# Mutational analysis of a minibinder on a sigma-70 family sigma factor

The binder covered a mostly helical face of its target, where leucines and aromatic residues lay exposed beside a proline-rich loop and a cluster of acidic residues. The target was a sigma-70 family RNA polymerase sigma factor from Oscillospiraceae; such factors guide RNA polymerase to promoters. All structures and binding outcomes in this section were computed, and none was measured.

Target sequence: MRGRWAIPAEGPEREALYRRCYALARETAARILRGTGSREDAEECAADALAELFARPQRYDAARASLEAYVRVLSRSRALDCRRRLLARPQLPLQEEICPAPAPSEGQKELLRELVASLGPQERALFTLKYLYGYNTREIARRLHISDSAVTTRGSRLKKKLAALVEQLEGEGER

Starting binder, 63 residues: MEKFKEKLIKLAKKYTKNPKYAAILALYAILYPEEFKEAVKSGNPDVIRAYNFAKRLLDEVFD

Structure prediction before any mutation:
Amino acid sequence: MRGRWAIPAEGPEREALYRRCYALARETAARILRGTGSREDAEECAADALAELFARPQRYDAARASLEAYVRVLSRSRALDCRRRLLARPQLPLQEEICPAPAPSEGQKELLRELVASLGPQERALFTLKYLYGYNTREIARRLHISDSAVTTRGSRLKKKLAALVEQLEGEGER
Amino acid sequence: MEKFKEKLIKLAKKYTKNPKYAAILALYAILYPEEFKEAVKSGNPDVIRAYNFAKRLLDEVFD
């Protein structure tokens, strides 16, 4: 038997929910990542947990668990995955003299520009801040003058859009 | 991780043949940065070269 629950409409109530759940998710992730991951790793795990909650609220069953317990589960899963990757990471050897990269051709650069240009202006701004400059959710929210939850939602959508572009390109080559 | 490594190794041998493969490498570096770095740890020269190429491509496009 499923208990019904829905994300509040955008506004102060939704932002309060986001902040409460984010703080809990970050605390959970930080505890698991202690001694292994950075503060930024814990923040990303928390953002990813909240992105899942907001993207698929129907997966939460209020009859089986509190929202807090569910959020801890989402965050724990992501933090354990992050910790596993960090513990498996040996020091990265970069030997450009042995493995020099060729210069990108104009055709290669132009195609990547076209793919990024196909994003809307707001998506491109988010792409730049998140993937090129490496800003976290709060820093992005401050710079774009939008809520933390809007950054999380738009970021999840952008990541899915970029992944779909990759799959489209792969399919064209394999046809 | 194993499926990603297989795709990456194939791509590392052919990214100069079609601009779309170079674009896929760049997007892999953006979407899957830790997985890409993990694959580089194998020491495979094709994969290391592809990683360095992806970073250079991103730098030159977004300079």

Three regions of the target mattered most. The first was the loop from Q95 to P104, which met the binder's helix 4. The second was an apolar strip including L111, L112, F127, Y131, L162, V166 and L169, met largely by helix 2. The third was the acidic stretch E170, E172 and E174, near helix 1 and the start of helix 2. In the starting design, binder K7 formed a salt bridge with E170, and binder E60 formed one with K109. Each mutant below was compared with the best design so far, the incumbent.

## 1. L8→A, K20→P, E34→D and K37→I

The mutant carrying L8→A, K20→P, E34→D and K37→I was likely a poorer binder than the incumbent, which was kept. K20, on helix 2, had hydrogen-bonded to the backbone of target E172, whereas P20 only brushed L111 and L169. Neighbouring P19 lost its contacts with G107, Q108 and L111. L8, E34 and K37 had no steady target contact, and their replacements added little. The thinner contact around helix 2 may have contributed, but the four mutations could not be separated.

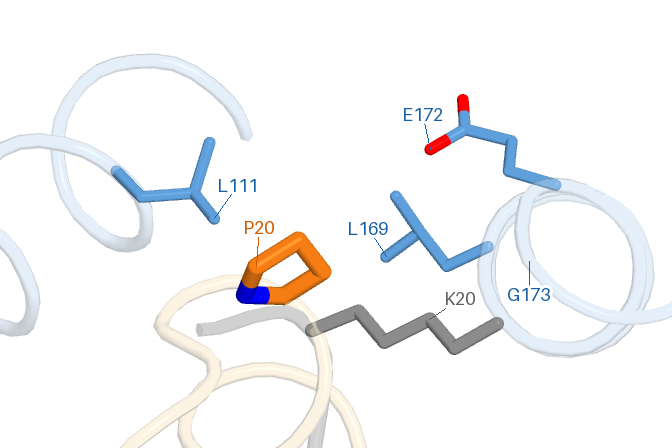
Close-up of K20→P, with the old side chain in gray, the new one in orange and target residues L111, L169, E172 and G173 in blue. Each close-up shows one of several predicted models, with close polar atoms joined by dashes; the discussion ignores those that don't recur across predictions.

## 2. P19→D, L31→R, F53→Y and L57→I

The verdict on P19→D, L31→R, F53→Y and L57→I was strongly reduced predicted binding, and the incumbent stood. On helix 2, L31 had packed against target K159, L162 and A163; R31 kept only A163. D19 retained Q108 but lost G107 and L111. On helix 4, Y53 gained a hydrogen bond to Q108, and I57 still covered P104, K109 and L112. A likely contributor was the positive charge of R31, poorly suited to an apolar patch beside K159.

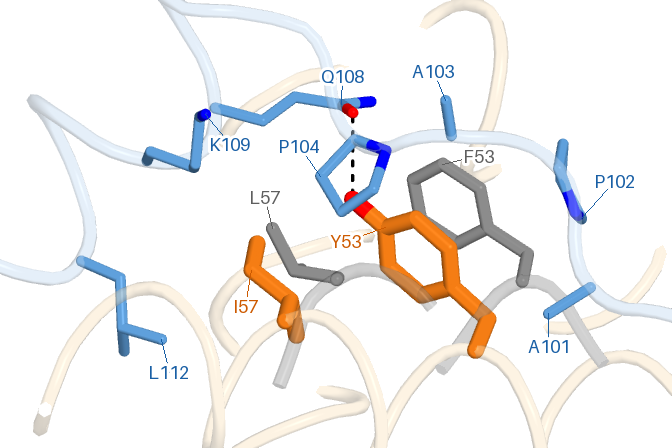
Close-up of F53→Y and L57→I, with target residues A101, P102, A103, P104, Q108, K109 and L112.

## 3. I30→A, K41→E and R56→Y

Predicted binding of the target after I30→A, K41→E and R56→Y deteriorated, so the incumbent was retained. On helix 4, R56 had hydrogen-bonded to the backbone of target A101; Y56 instead hydrogen-bonded to E96 and packed against E96, A101 and P104. K41, on helix 3, had sat near the like-charged R89, and E41 made no steady contact. On helix 2, A30 still touched F127 and Y131, but its smaller side chain probably offered these aromatic residues less apolar surface.

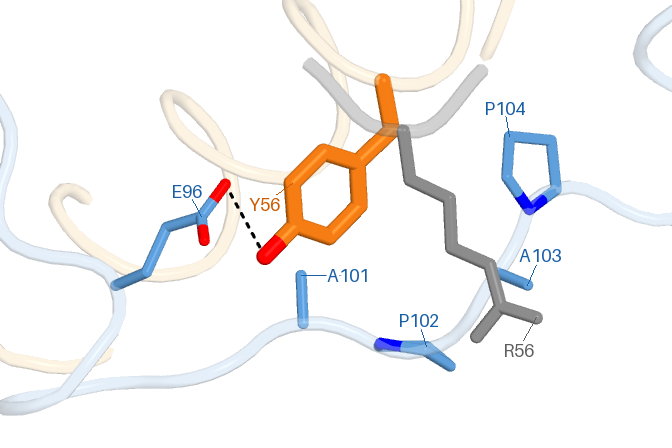
Close-up of R56→Y, with target residues E96, A101, P102, A103 and P104.

## 4. T16→E, K20→P, I24→T and S42→T

The mutant with T16→E, K20→P, I24→T and S42→T was likely a better binder than the incumbent and replaced it. P20 again gave up the hydrogen bond to E172, but here it packed against L169, E172 and G173. E16, in the loop before helix 2, packed on P102, and T24 kept E170 while losing L169. Position 42 stayed out of contact. Elsewhere, binder K10 gained a salt bridge with E174, and N18 a hydrogen bond to the backbone of G173. The new charge pair may have helped offset the lost contacts, among them those of P19; no single mutation can be credited.

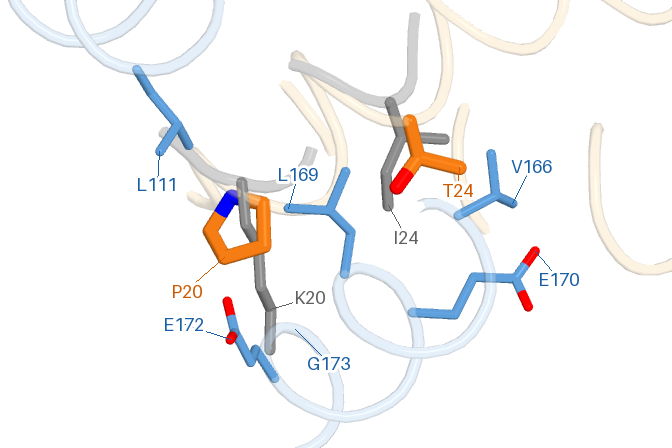
Close-up of K20→P and I24→T, with target residues L111, V166, L169, E170, E172 and G173.

## 5. A22→R, K41→H and L57→V

The verdict on A22→R, K41→H and L57→V was strongly reduced predicted binding, and the incumbent from section 4 was kept. In that design, A22 on helix 2 packed against target Q108, L57 on helix 4 packed against P104, K109 and L112, and K41 had no steady contact. The mutant could not be placed reliably on the target, so its new contacts are unknown. A long, charged arginine was probably a poor substitute for the small alanine beside Q108.

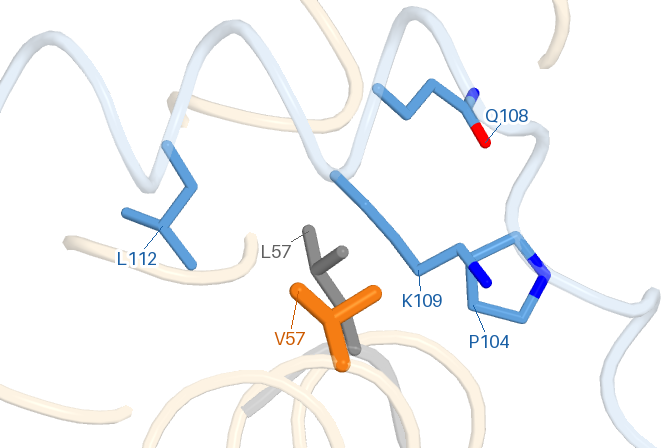
Close-up of L57→V, the mutant laid onto the earlier design's pose, with target residues P104, Q108, K109 and L112.

## 6. E16→K, F53→Y and E60→Y

Predicted binding after E16→K, F53→Y and E60→Y deteriorated sharply, leaving the incumbent in place. K16 still packed on P102 and added a hydrogen bond from its backbone to Q108. Y53 kept P104, gained P102 and hydrogen-bonded to Q108. At the end of helix 4, however, Y60 lost both the contact with P104 and the salt bridge with K109 that E60 had made. Losing that opposite charge may have cost more than the new contacts returned.

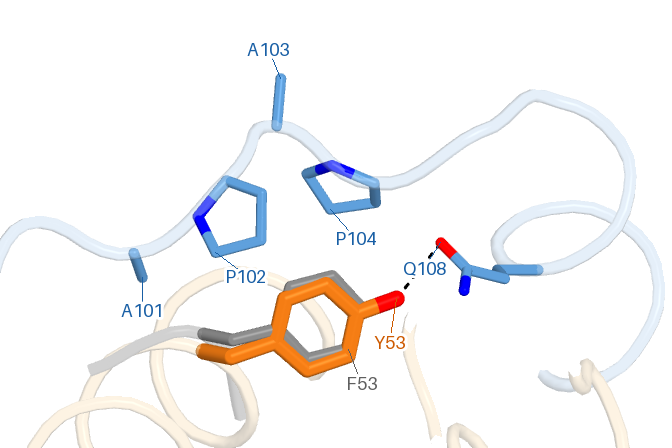
Close-up of F53→Y, with target residues A101, P102, A103, P104 and Q108.

## 7. A22→S, L27→K, Y28→L and V40→Q

The mutant carrying A22→S, L27→K, Y28→L and V40→Q was likely a far poorer binder than the incumbent, which stood. On helix 2 of the incumbent, A22 met Q108, L27 packed on V166, and Y28 both packed on V166 and hydrogen-bonded to E170. V40, on helix 3, touched nothing steadily. No dependable placement emerged for the mutant, so the replacements cannot be described in contact. Placing a charged lysine against apolar V166 was one plausible problem.

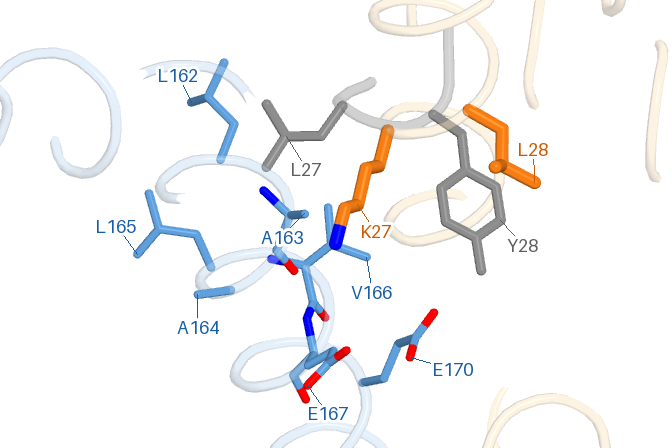
Close-up of L27→K and Y28→L, the mutant laid onto the earlier design's pose, with target residues L162, A163, A164, L165, V166, E167 and E170.

## 8. K10→R, N52→R and D59→T

The verdict on K10→R, N52→R and D59→T was strongly reduced predicted binding, and the incumbent was retained. R10, on helix 1, preserved the salt bridge with target E174. On helix 4, N52 had hydrogen-bonded to the backbone of C99; R52 did so too, and also reached the backbones of Q95 and E96. Position 59 made no steady contact before or after. Y21 lost E170, but the contacts as a whole did not account for so large a drop.

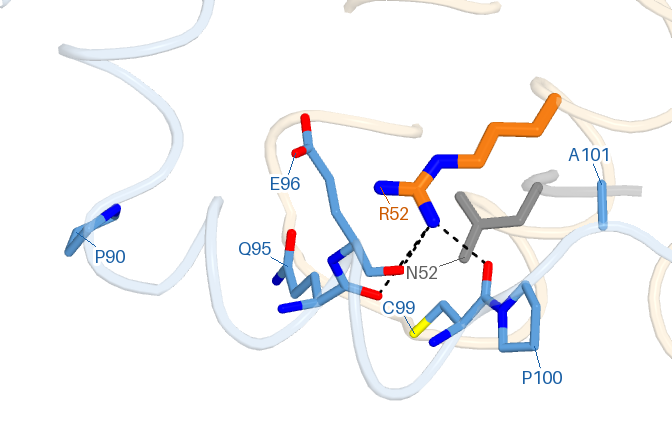
Close-up of N52→R, with target residues P90, Q95, E96, C99, P100 and A101.

## 9. K14→A, A23→V and I30→L

Predicted binding after K14→A, A23→V and I30→L improved, and this mutant became the new incumbent. On helix 2, A23 had touched L111 and L169; V23 touched both and added L112. L30 met the same aromatic pair, F127 and Y131, as I30 had. Position 14, on helix 1, remained out of contact, while P19 regained Q108 and A26 lost L112. The larger apolar side chain of V23 probably suited the surrounding leucines, although the gain belonged to all three mutations together.

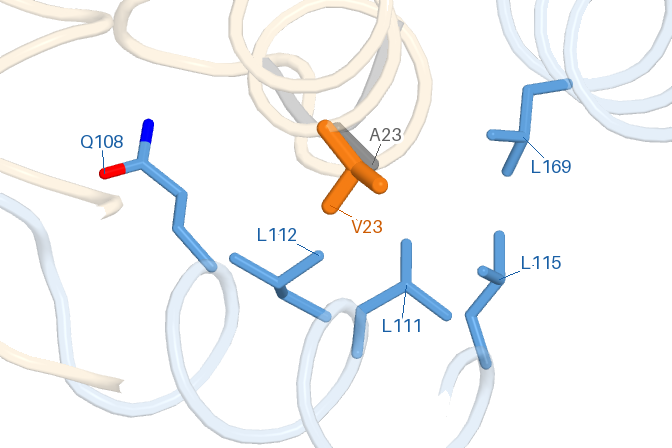
Close-up of A23→V, with target residues Q108, L111, L112, L115 and L169.

## 10. L31→V, Y51→L and L58→F

The mutant with L31→V, Y51→L and L58→F was likely a far poorer binder than the incumbent, which was kept. V31 exchanged target Y131 for K159 and A163 while holding L162. F58, on helix 4, packed on L112 and L132, where L58 had only grazed L112. In contrast, L51 lost the contact that Y51 had made with L92. That loss of aromatic contact may have contributed, though the other gains left the size of the fall unexplained.

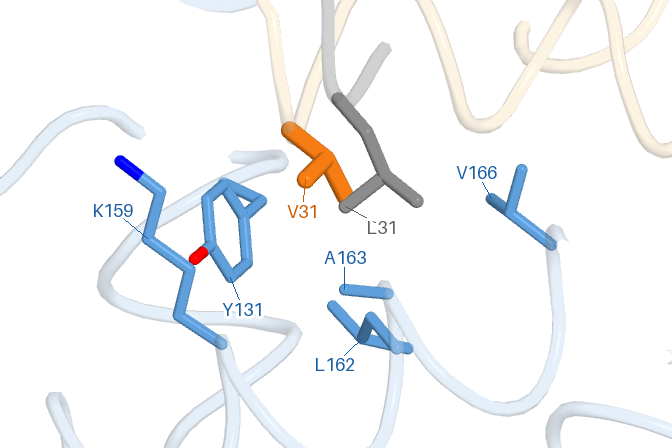
Close-up of L31→V, with target residues Y131, K159, L162, A163 and V166.

## 11. K10→V, A29→G and L30→Y

The verdict on K10→V, A29→G and L30→Y was reduced predicted binding, and the incumbent stood. Y30 touched more of the target than L30 had, adding K130 and L162 to F127 and Y131. G29 merely skimmed Y131. On helix 1, V10 made no steady contact, whereas K10 had packed on E174 and formed a salt bridge with it. An uncharged valine could not replace that charge pair, which was probably part of the cost.

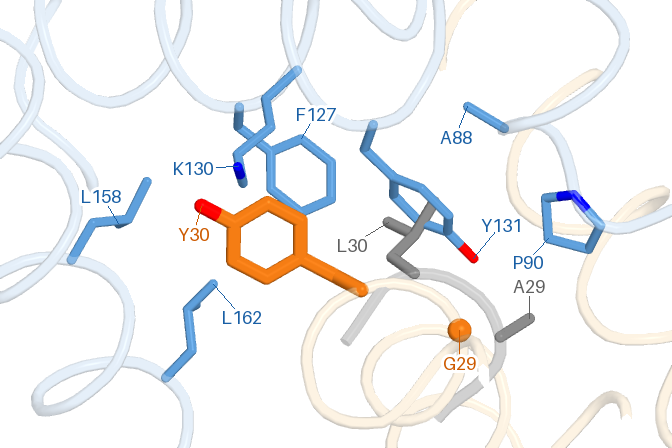
Close-up of L30→Y and A29→G, with target residues A88, P90, F127, K130, Y131, L158 and L162.

## 12. V23→A, A29→G, Y51→P and F53→I

Predicted binding after V23→A, A29→G, Y51→P and F53→I deteriorated sharply, and the incumbent remained. In that design, V23 packed on L111, L112 and L169, Y51 on L92, and F53 on P102, P104 and Q108; A29 had no steady contact. The mutant's position on the target was too uncertain to read new contacts. The smaller A23 probably filled less of the leucine-lined site, but three other mutations accompanied it.

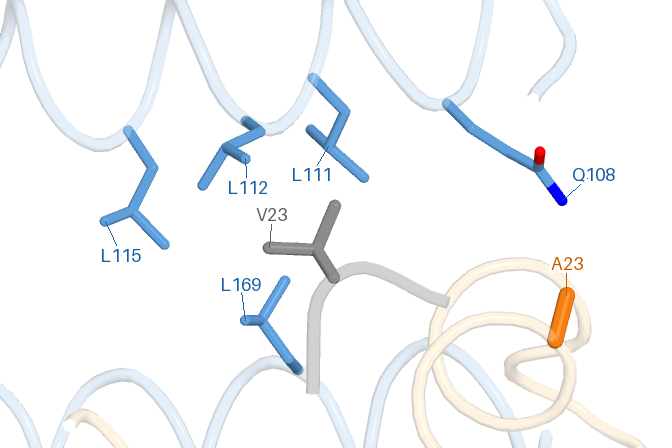
Close-up of V23→A, the mutant laid onto the earlier design's pose, with target residues Q108, L111, L112, L115 and L169.

## 13. Y15→N, L30→I and N52→E

The mutant carrying Y15→N, L30→I and N52→E was likely a far poorer binder than the incumbent, which was retained. I30 kept F127 and Y131. N15 kept the backbone hydrogen bond to Q108 and added one from its side chain, but lost P102. E52 lost the hydrogen bond to the backbone of C99 and only grazed L87 and A101; I48 also left Q95 and C99. The missing aromatic ring of Y15 against P102 may have been part of the cause.

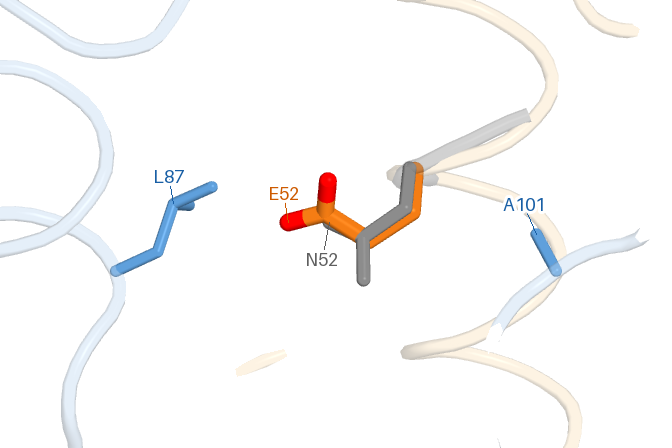
Close-up of N52→E, the old binder laid onto the new pose, with target residues L87 and A101.

## 14. Y15→D, N52→M and L58→M

The verdict on Y15→D, N52→M and L58→M was strongly reduced predicted binding, so the incumbent stood. D15 kept only the backbone hydrogen bond to Q108, again without P102. M52 packed on L87 and Q95 but no longer hydrogen-bonded to the backbone of C99. M58 shifted a marginal contact from L112 to R34. As in section 13, losing the aromatic ring at position 15 was a plausible contributor.

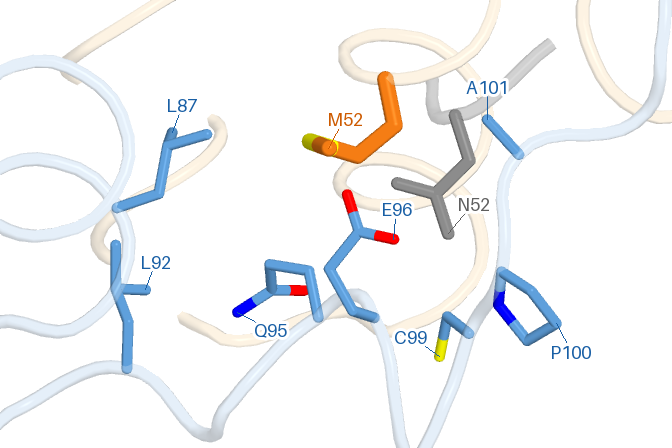
Close-up of N52→M, with target residues L87, L92, Q95, E96, C99, P100 and A101.

## 15. P20→Y, L30→M, R49→F and N52→V

Predicted binding after P20→Y, L30→M, R49→F and N52→V deteriorated sharply, and the incumbent was kept. Y20, M30 and F49 touched the same target residues as their predecessors: L111, L169, E172 and G173 for position 20, F127 and Y131 for position 30, and C99 for position 49. V52 kept A101 but lost E96 and the hydrogen bond to C99. Valine's apolar side chain cannot form that bond, which may explain part of the decline.

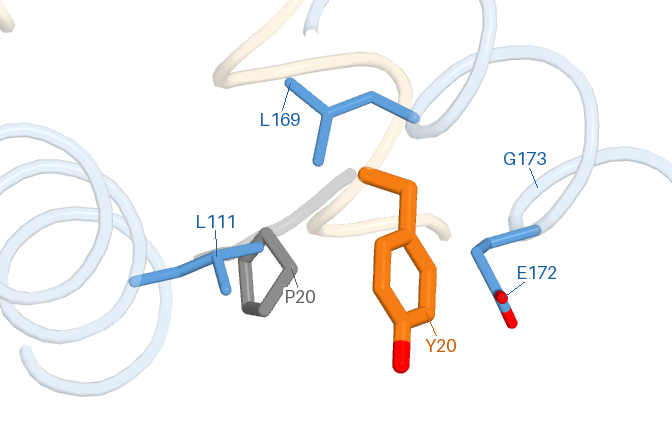
Close-up of P20→Y, with target residues L111, L169, E172 and G173.

## 16. V23→L, L31→V and F62→H

The mutant with V23→L, L31→V and F62→H was likely a far poorer binder than the incumbent, which was retained. The binder shifted on the target. L23 lost L111, and V31 exchanged Y131 for K159 and A163. At the end of helix 4, F62 had packed on L112, V116, F127 and L132; H62 kept only L132 and added Y133. The salt bridge from K10 to E174 also disappeared. The more polar histidine was probably ill suited to that apolar pocket.

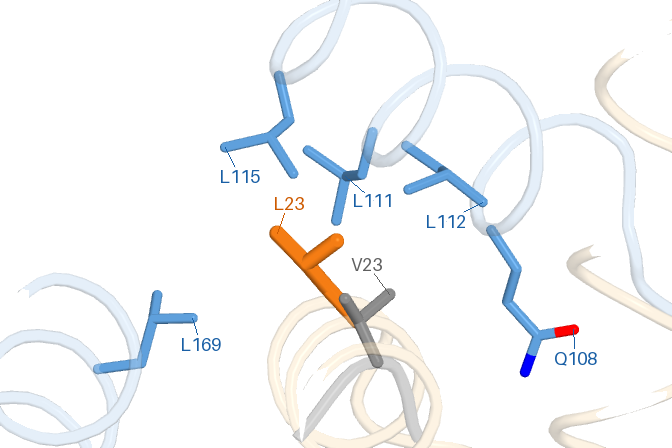
Close-up of V23→L, with target residues Q108, L111, L112, L115 and L169.

## The resulting design

The best design overall was the mutant from section 9. It combined T16→E, K20→P, I24→T and S42→T with K14→A, A23→V and I30→L, and was predicted to bind better than the starting design.

Final binder sequence: MEKFKEKLIKLAKAYEKNPPYAVTLALYALLYPEEFKEAVKTGNPDVIRAYNFAKRLLDEVFD

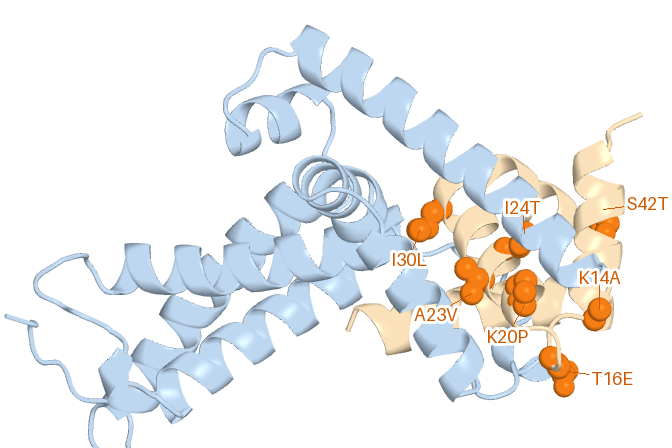
The whole final complex, with the target in pale blue, the binder in pale orange and the side chains that differ from the start shown as orange spheres.

## What this target wants from a binder

The predictions favored apolar side chains of fitted size on helix 2. Valine at position 23 accompanied an improvement, while later mutants with alanine or leucine there ranked lower. Leucine at position 30 was likewise favored over the alternatives tried, although its contacts often looked unchanged. L31 is best kept, with arginine the clearest mismatch in charge. P20 appeared in both a poorer and a better mutant, so its value depended on context or on its companions.

Along helix 4, the predictions favored keeping F53 and L57 against P104 and its neighbours, and F62 in the apolar pocket. An added hydrogen bond from Y53 never coincided with a gain. N52 is also best kept, yet its hydrogen bond to C99 was not sufficient: arginine preserved it and still fared much worse. In the loop, Y15 should keep its ring on P102.

Charge should be matched to the target: K7 and K10 faced acidic E170 and E174, and E60 faced K109. Removing the charge at position 10 or 60 accompanied weaker predicted binding. Most mutations were tested in company, so these are preferences rather than isolated effects. The caution they support is to avoid charge in the apolar strip, lost aromatic contact at the proline-rich loop, and the assumption that more contacts mean better binding.